User: A binder for this site has to cover exposed hydrophobic side chains while accommodating the polar and charged groups around them. How can a 94-residue minibinder do that on acyl carrier protein from Photorhabdus luminescens?

Target: MNQLEIVARESLVASLTISITAQAISLQENMSDAYGLTSLNKVLFITSLCNKMKIDLSRFTEDDLENMRTLGNVIDILSAHAAT

Starting binder: NLKKEILKLLKKLLKMHLDFLSPADVEKLLKILEEIIENPEMSVEEAFKMVKDFIREASDDNEEYVPKVESILRWIIVAVRYFMKEEEKEEKKQ

Here is the predicted structure of the unmutated complex.
């Protein structure tokens, strides 16, 4: 498991109101439907994750945020931005 | 209401990234961002242009701060626009 996925799982858990372990999070589940992630907490989650991983937040669009439906989506989108 | 939720988000994002700003500069920035929020037809690029003069003044002509402040303010505008769109969707579901 790479560091981005580790930090992403931990950051998501910290942003949720339910009690769940980082290991129990599915990369394929819609975060709002499965874990109750609000749009407010999603914004804060992505902000915190990118700060920890030193990923440039200014490169994201509204469409990028909309496409971040699953944790797998988040990891893929952030990986693509970090590579460029 | 929605406006209050947006202001809470803005204050949290500003505290996370721009806590070096004076209270007066924070108030100026909030007024600019509120105007951007109340004008939903404005593109992210147009909104960023409105904060450009603020960025130069807030950096006190310190070139090291300008890219950092620009990066964060661009993200804040994007994040607020996303939040507004998502809250509109939630209201329609109710």
């Amino acid at each position: 498991m790479n560091q981005l996925e580790i930090v992403a799982r931990e950051s998501l858990v910290a942003s949720l109101t339910i009690s769940i372990t980082a290991q129990a999070i599915s990369l394929q589940e819609n975060m709002s439907d499965a874990y109750g992630l609000t749009s407010l907490n999603k914004v804060l989650f992505i902000t915190s994750l990118c700060n920890k991983m030193k990923i440039d937040l200014s490169r994201f669009t509204e469409d990028d945020l909309e496409n971040m439906r699953t944790l797998g989506n988040v990891i893929d989108i952030l990986s693509a931005h970090a590579a460029t | 209401n929605l406006k209050k939720e947006i202001l809470k988000l803005l204050k949290k994002l500003l505290k996370m990234h721009l806590d070096f700003l004076s209270p007066a500069d924070v108030e100026k920035l909030l007024k600019i961002l509120e105007e951007i929020i109340e004008n939903p037809e404005m593109s992210v690029e147009e909104a960023f242009k409105m904060v450009k003069d603020f960025i130069r003044e807030a950096s006190d002509d310190n070139e090291e701060y300008v890219p950092k402040v620009e990066s964060i303010l661009r993200w804040i505008i994007v994040a607020v626009r996303y939040f507004m769109k998502e809250e509109e969707k939630e209201e329609k579901k109710q």

Model: All structures and outcomes here are computed, not measured. The binder starts with two helices against a mostly helical surface. Helix 1 lies along the target's Leu40, Val43, Leu44, Thr47 and Asn51, while helix 4 reaches from the target's Ser39 across to Glu62 and Glu66. Each mutant of the binder is compared with the current lead, the best design so far.

User: What happens with tryptophan in place of Leu9, alanine in place of Lys12 and isoleucine in place of Leu13?

Model: Computed binding goes down. On helix 1, Trp9 trades the target's Val43 for Leu44, while positions 12 and 13 lose their hold on Leu44, Val43 and Thr47. The binder's His17 also loses its hydrogen bond to the target's Asn51. No single mutation can be blamed.

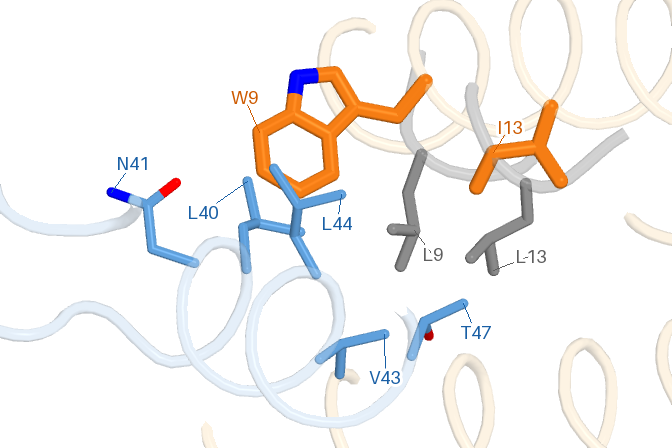
Trp9 and Ile13 near the target's Leu40, Val43, Leu44 and Thr47, with old side chains gray, new ones orange and target residues blue. In every panel, a dashed line is a polar contact in that particular model; a bond that most other predictions lack is treated as absent in the text.

User: How about isoleucine in place of Leu13, tyrosine in place of His17 and phenylalanine in place of Tyr82?

Model: This mutant scores level with the current lead. Ile13 keeps the target's Thr47 but loses Val43, and Tyr17 adds packing and backbone hydrogen bonding around Thr47 and Asn51. On helix 4, Phe82 retains the ring's packing but lacks the hydroxyl that bonded to the target's Lys42. Gains and losses may cancel.

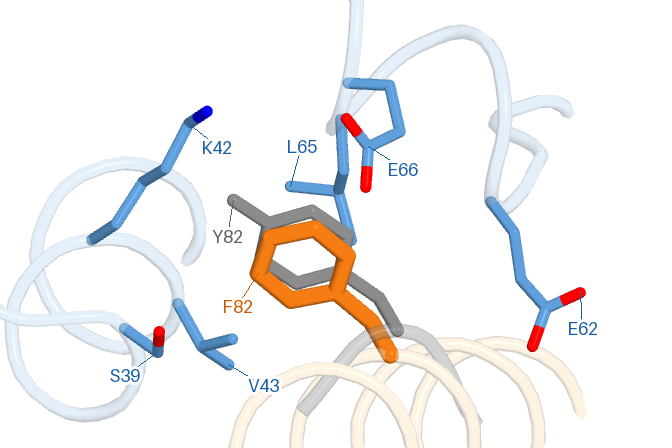
Phenylalanine in place of Tyr82, near the target's Lys42, Val43 and Leu65.

User: And leucine in place of Phe83?

Model: The predicted effect is neutral. Leucine still covers the target's Ser39 and Leu40 and adds Val43, though two hydrogen bonds disappear elsewhere. An aromatic ring seems unnecessary here.

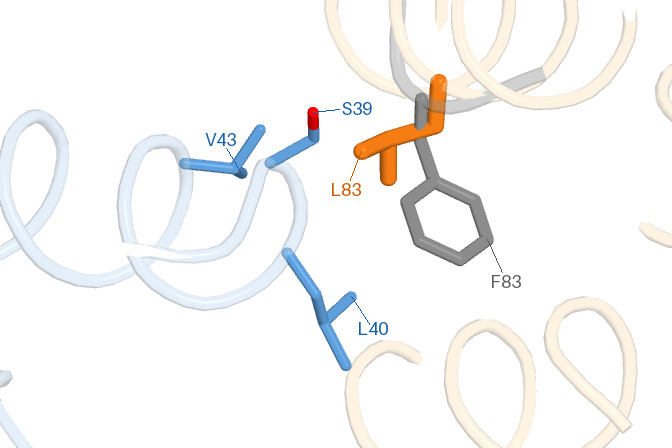
Leucine in place of Phe83, beside the target's Ser39, Leu40 and Val43.

User: What of valine in place of Leu9, tyrosine in place of His17 and lysine in place of Asp61?

Model: The calculation disfavors them. Val9 shifts from the target's Val43 to Leu44, and Tyr17 rests against Asn51 without histidine's hydrogen bond. The binder's position 61, in a loop, has no lasting contact before or after. The helix 1 changes are plausible causes, but neither is isolated.

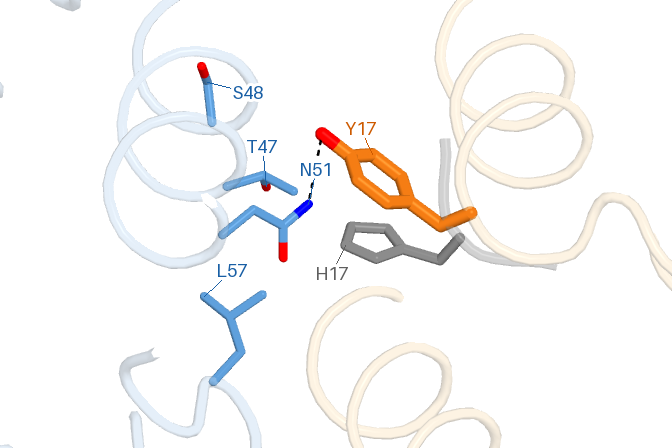
Tyrosine in place of His17, near the target's Thr47 and Asn51.

User: What does leucine in place of Trp75 do?

Model: It scores far below the current lead, and the binder can no longer be placed reliably. Trp75, on helix 4, nestles among the target's Ile46, Leu57, Phe60 and Leu65 and hydrogen-bonds to Thr47. Leucine is probably too small for that hollow, and it lacks the indole NH.

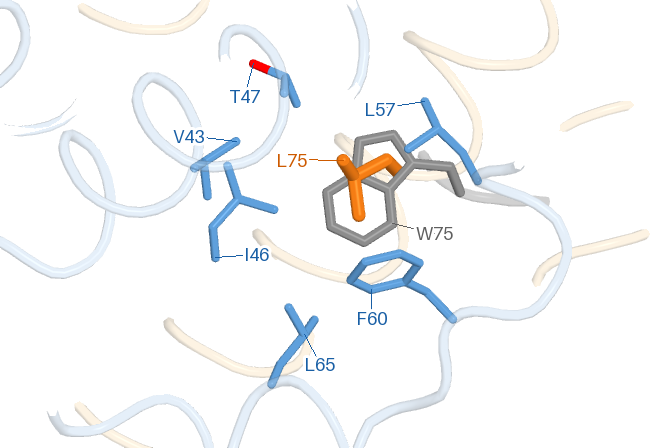
Leucine in place of Trp75, with the target's Ile46, Thr47, Leu57, Phe60 and Leu65.

User: And lysine in place of Leu9?

Model: The predicted effect is negative. Lysine keeps the target's Leu40 but loses Val43, and the binder's Lys12, Leu13 and Met16 shed contacts too. A charged tip probably suits this greasy patch poorly.

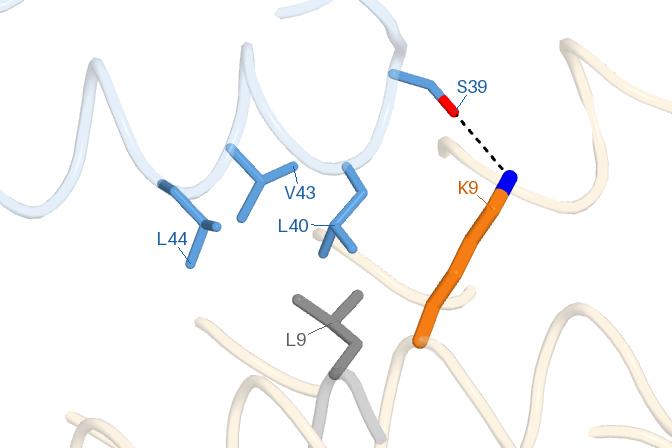
Lysine in place of Leu9, near the target's Leu40, Val43 and Leu44.

User: How does glutamate in place of His17 fare?

Model: Computed binding goes up, making this the current lead. Glutamate keeps the hydrogen bond to the target's Asn51 and adds packing on Thr47. The binder's Leu13 and Met16 gain the target's Leu44 and Ser48, although Leu9 lets go of Leu40. A flexible acceptor may meet the asparagine amide while letting helix 1 settle more closely.

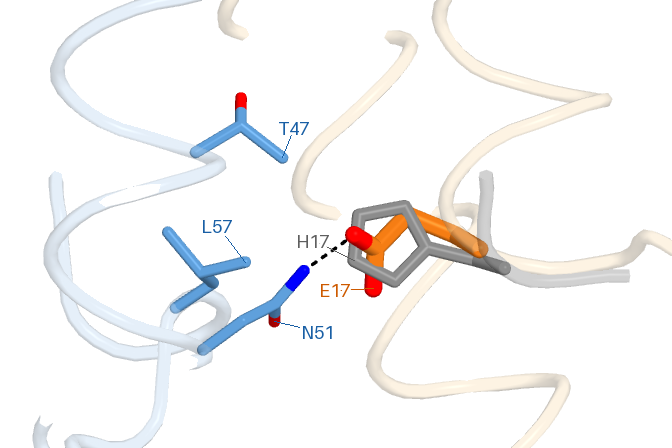
Glutamate in place of His17, beside the target's Thr47 and Asn51.

User: What about isoleucine in place of Leu14, tyrosine in place of Glu17 and alanine in place of Phe83?

Model: That mutant is disfavored. Tyr17 exchanges the bond to the target's Asn51 for one to the Thr47 backbone, and Ala83 hardly reaches the Ser39 and Leu40 that phenylalanine covered. Position 14 stays off the interface. Either loss could account for the drop.

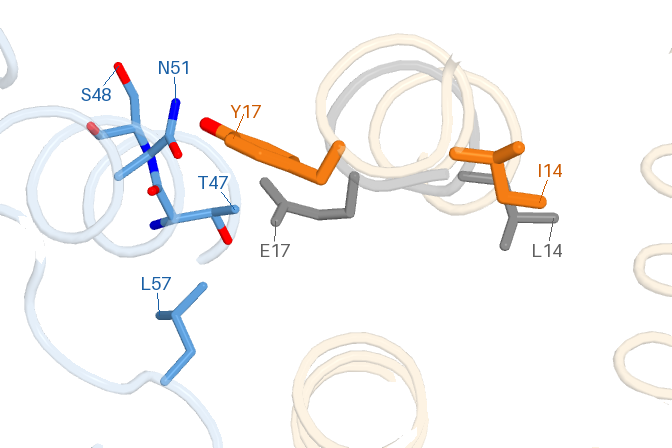
Tyr17 and Ile14, shown with the target's Thr47, Ser48 and Asn51.

User: And glycine in place of Tyr82, phenylalanine in place of Glu86 and valine in place of Glu87?

Model: Computed binding goes down sharply. Glycine gives up the ring's packing on the target's Lys42, Val43, Leu65 and Glu66, and may loosen helix 4. Phe86 still touches the target's Ser39, but Val87 loses its hydrogen bond there. The missing ring is the likeliest cause, though unproven.

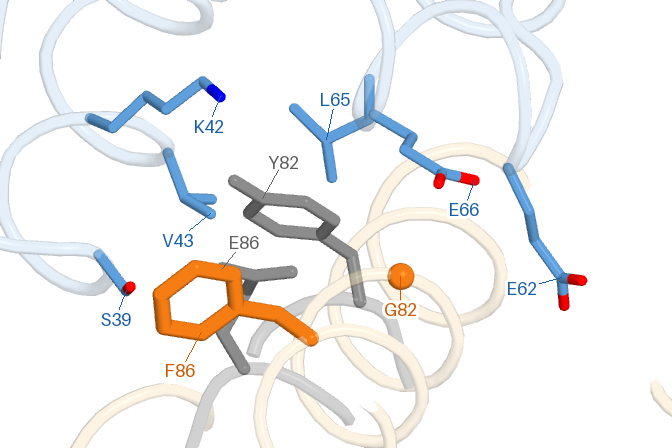
Gly82 and Phe86 near the target's Ser39, Lys42, Leu65 and Glu66.

User: What about arginine in place of Tyr82?

Model: The predicted effect is strongly negative, with no trustworthy docked arrangement. Tyrosine covers the target's Val43 and Leu65 and bonds to Lys42. Despite the nearby glutamates, arginine presumably makes a poor cover for hydrophobic surface bordering a lysine.

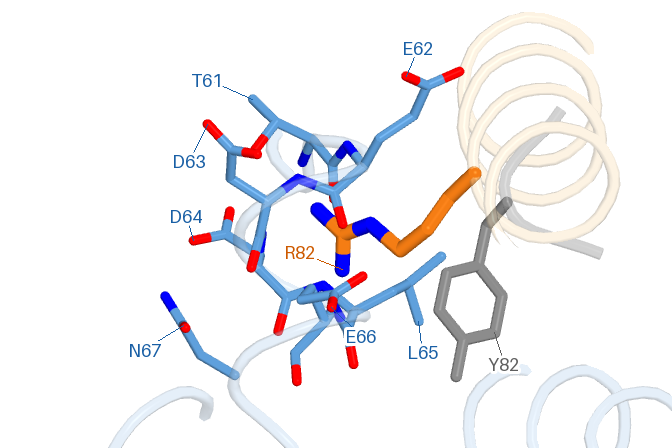
Arginine in place of Tyr82, overlaid on the current lead's pose near the target's Glu62, Leu65 and Glu66.

User: How about aspartate in place of Glu5, valine in place of Ile6 and tryptophan in place of Tyr82?

Model: This mutant scores above the current lead and replaces it, carrying all three mutations forward. Trp82 still packs on the target's Lys42, Val43 and Leu65, adds Ser39 and Glu62, and hydrogen-bonds to Glu66 instead of Lys42. Position 5 only grazes the target's Leu40 either way, and position 6 stays clear. The larger ring probably explains the gain, though it is not tested alone.

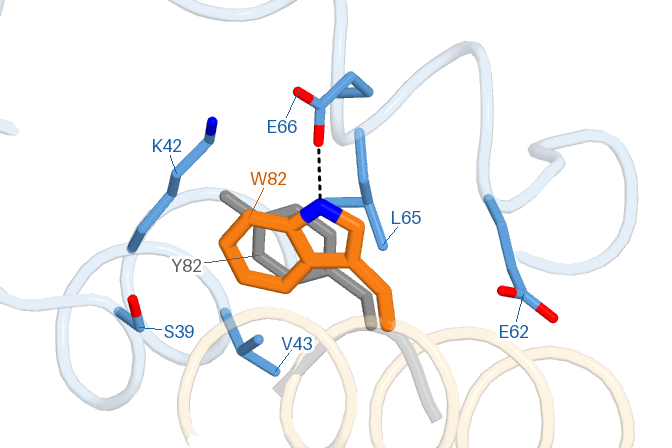
Tryptophan in place of Tyr82, among the target's Lys42, Val43, Glu62, Leu65 and Glu66.

User: And lysine in place of Glu88?

Model: Computed binding is essentially unchanged. Neither side chain makes steady contact from this spot on helix 4, which probably explains why reversing the charge matters little.

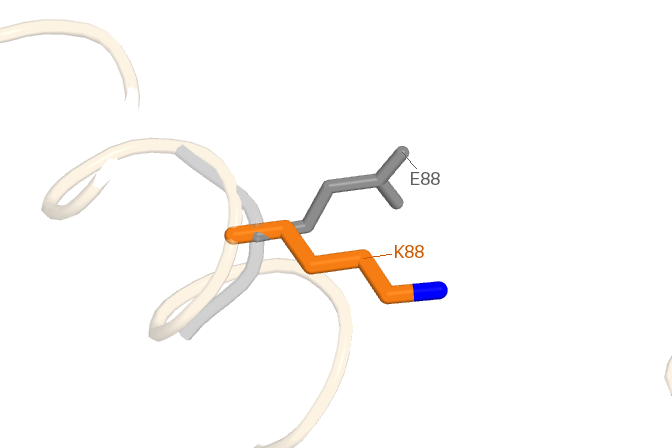
Lysine in place of Glu88, with no target residue near enough to draw.

User: What does valine in place of Leu9 do alone?

Model: It scores below the current lead, where leucine now touches the target's Val43 and Leu44. Valine reaches only Leu40. Its shorter, beta-branched side chain may fit less well, and it is less suited to a helix.

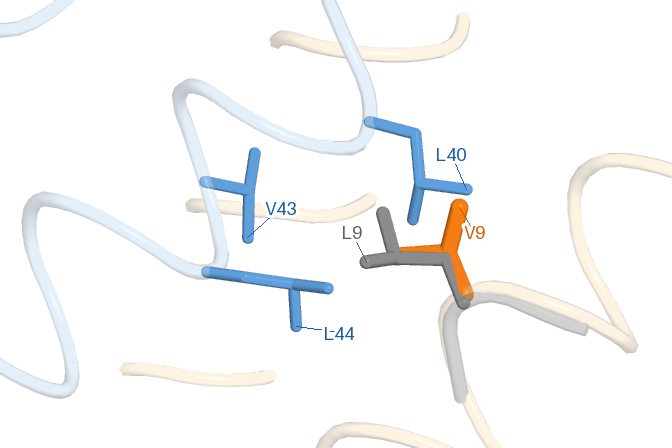
Valine in place of Leu9, near the target's Leu40, Val43 and Leu44.

User: And valine in place of both Leu9 and Leu10, with leucine in place of Phe83?

Model: The calculation has no clear preference, so the current lead stays. Val9 again loses the target's Val43, but Leu83 picks it up, and the binder's Arg81 gains a salt bridge to the target's Glu62. Position 10 remains off the interface. These gains may offset valine's cost.

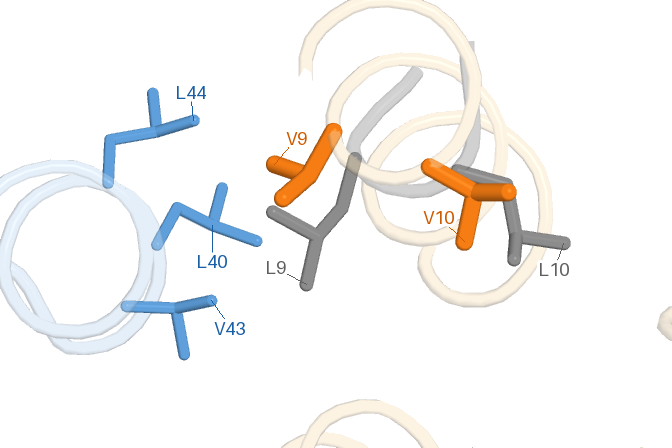
Val9 and Val10, shown with the target's Leu40, Val43 and Leu44.

User: What of alanine in place of Leu9, phenylalanine in place of Leu13 and leucine in place of Lys89?

Model: They are heavily disfavored. Ala9 and Phe13 both lose the target's Val43, neighboring helix 1 contacts fall away, and Leu89 cannot form lysine's salt bridge to the target's Glu66. Losses on both helices probably add up.

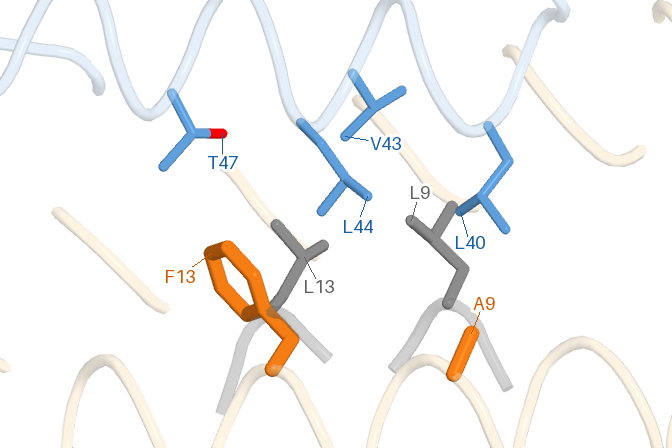
Ala9 and Phe13 near the target's Leu40, Val43, Leu44 and Thr47.

User: How about isoleucine in place of Leu9, leucine in place of Phe83 and aspartate in place of Glu86?

Model: Computed binding goes down. Ile9 swaps the target's Val43 for Leu40, while Leu83 adds Val43. Asp86 hydrogen-bonds to the target's Ser39 but remains near the like-charged Glu66. The contacts don't clearly explain the decline.

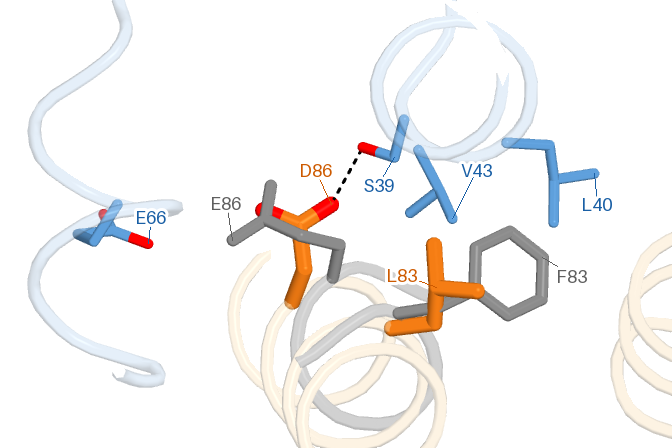
Leu83 and Asp86 near the target's Ser39, Leu40, Val43 and Glu66.

User: And tyrosine in place of Glu17, glutamate in place of Val78 and phenylalanine in place of Glu86?

Model: The mutant scores far below the current lead. Glu78, on helix 4, loses valine's packing on the target's Thr61 and Glu62 and puts a negative charge beside the latter. Tyr17 trades the bond to the target's Asn51 for backbone bonds, while Phe86 removes an acid near Glu66 and touches Ser39. Repulsion at position 78 is a plausible cause, but it is not isolated.

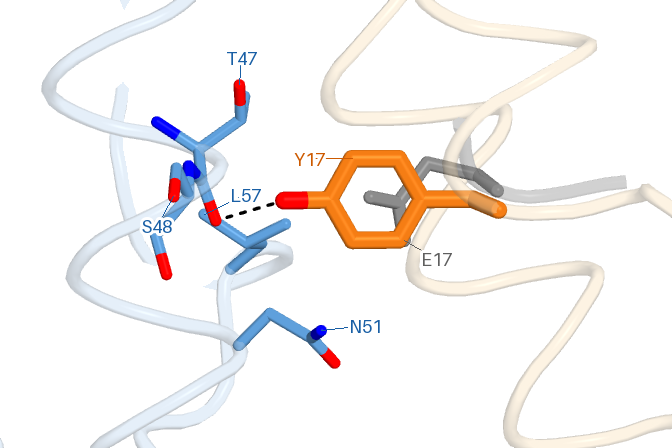
Tyrosine in place of Glu17, near the target's Thr47, Ser48 and Asn51.

User: What about lysine in place of Glu17, methionine in place of Phe83 and arginine in place of Glu86?

Model: The predicted effect is negative. Arg86 turns a like-charge pairing with the target's Glu66 into a salt bridge, and Met83 adds Val43. However, Lys17 only brushes the target's Asn51, and the binder's Leu13 loses Val43 and Leu44. The loosening of helix 1 may outweigh the gains.

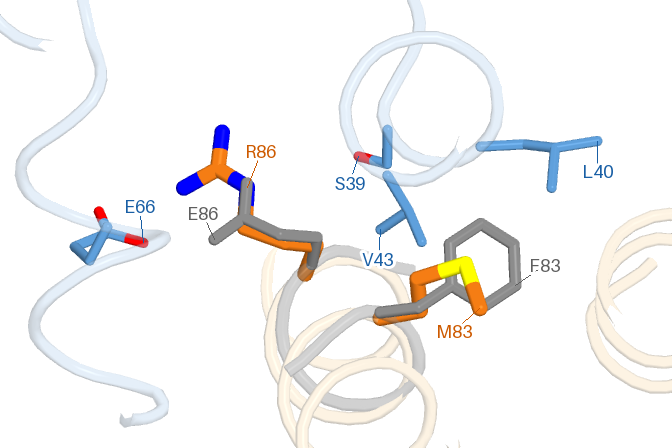
Met83 and Arg86 near the target's Ser39, Leu40, Val43 and Glu66.

User: Which design is best overall?

Model: The one with aspartate in place of Glu5, valine in place of Ile6, glutamate in place of His17 and tryptophan in place of Tyr82. It scores far above the start, with a confidently modeled interface.

Final binder: NLKKDVLKLLKKLLKMELDFLSPADVEKLLKILEEIIENPEMSVEEAFKMVKDFIREASDDNEEYVPKVESILRWIIVAVRWFMKEEEKEEKKQ

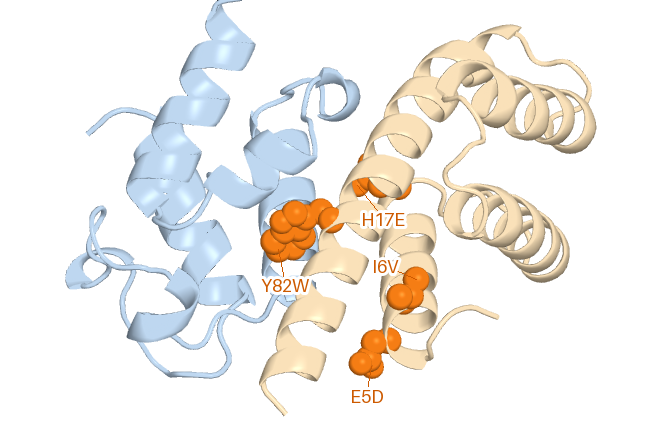
The final complex, with the target pale blue, the binder pale orange and side chains that differ from the start as orange spheres.

User: So what does this target want from a binder?

Model: The predictions favor two large aromatics on helix 4. Trp75 fills the hollow formed by the target's Ile46, Leu57, Phe60 and Leu65 and bonds to Thr47. Position 82 covers the target's Val43 and Leu65, with tryptophan in the best design. On helix 1, they favor leucines at 9 and 13 against the target's Val43 and Leu44, and glutamate at 17 facing Asn51. Position 83 accepts phenylalanine or leucine, and the best design keeps Lys85 and Lys89 paired with the target's Glu62 and Glu66.

The calculation disfavors leucine at 75, arginine at 82, and lysine or, on its own, valine at 9. Judging from combined mutants only, it also argues against stripping the side chain from 82 or placing an acid at 78.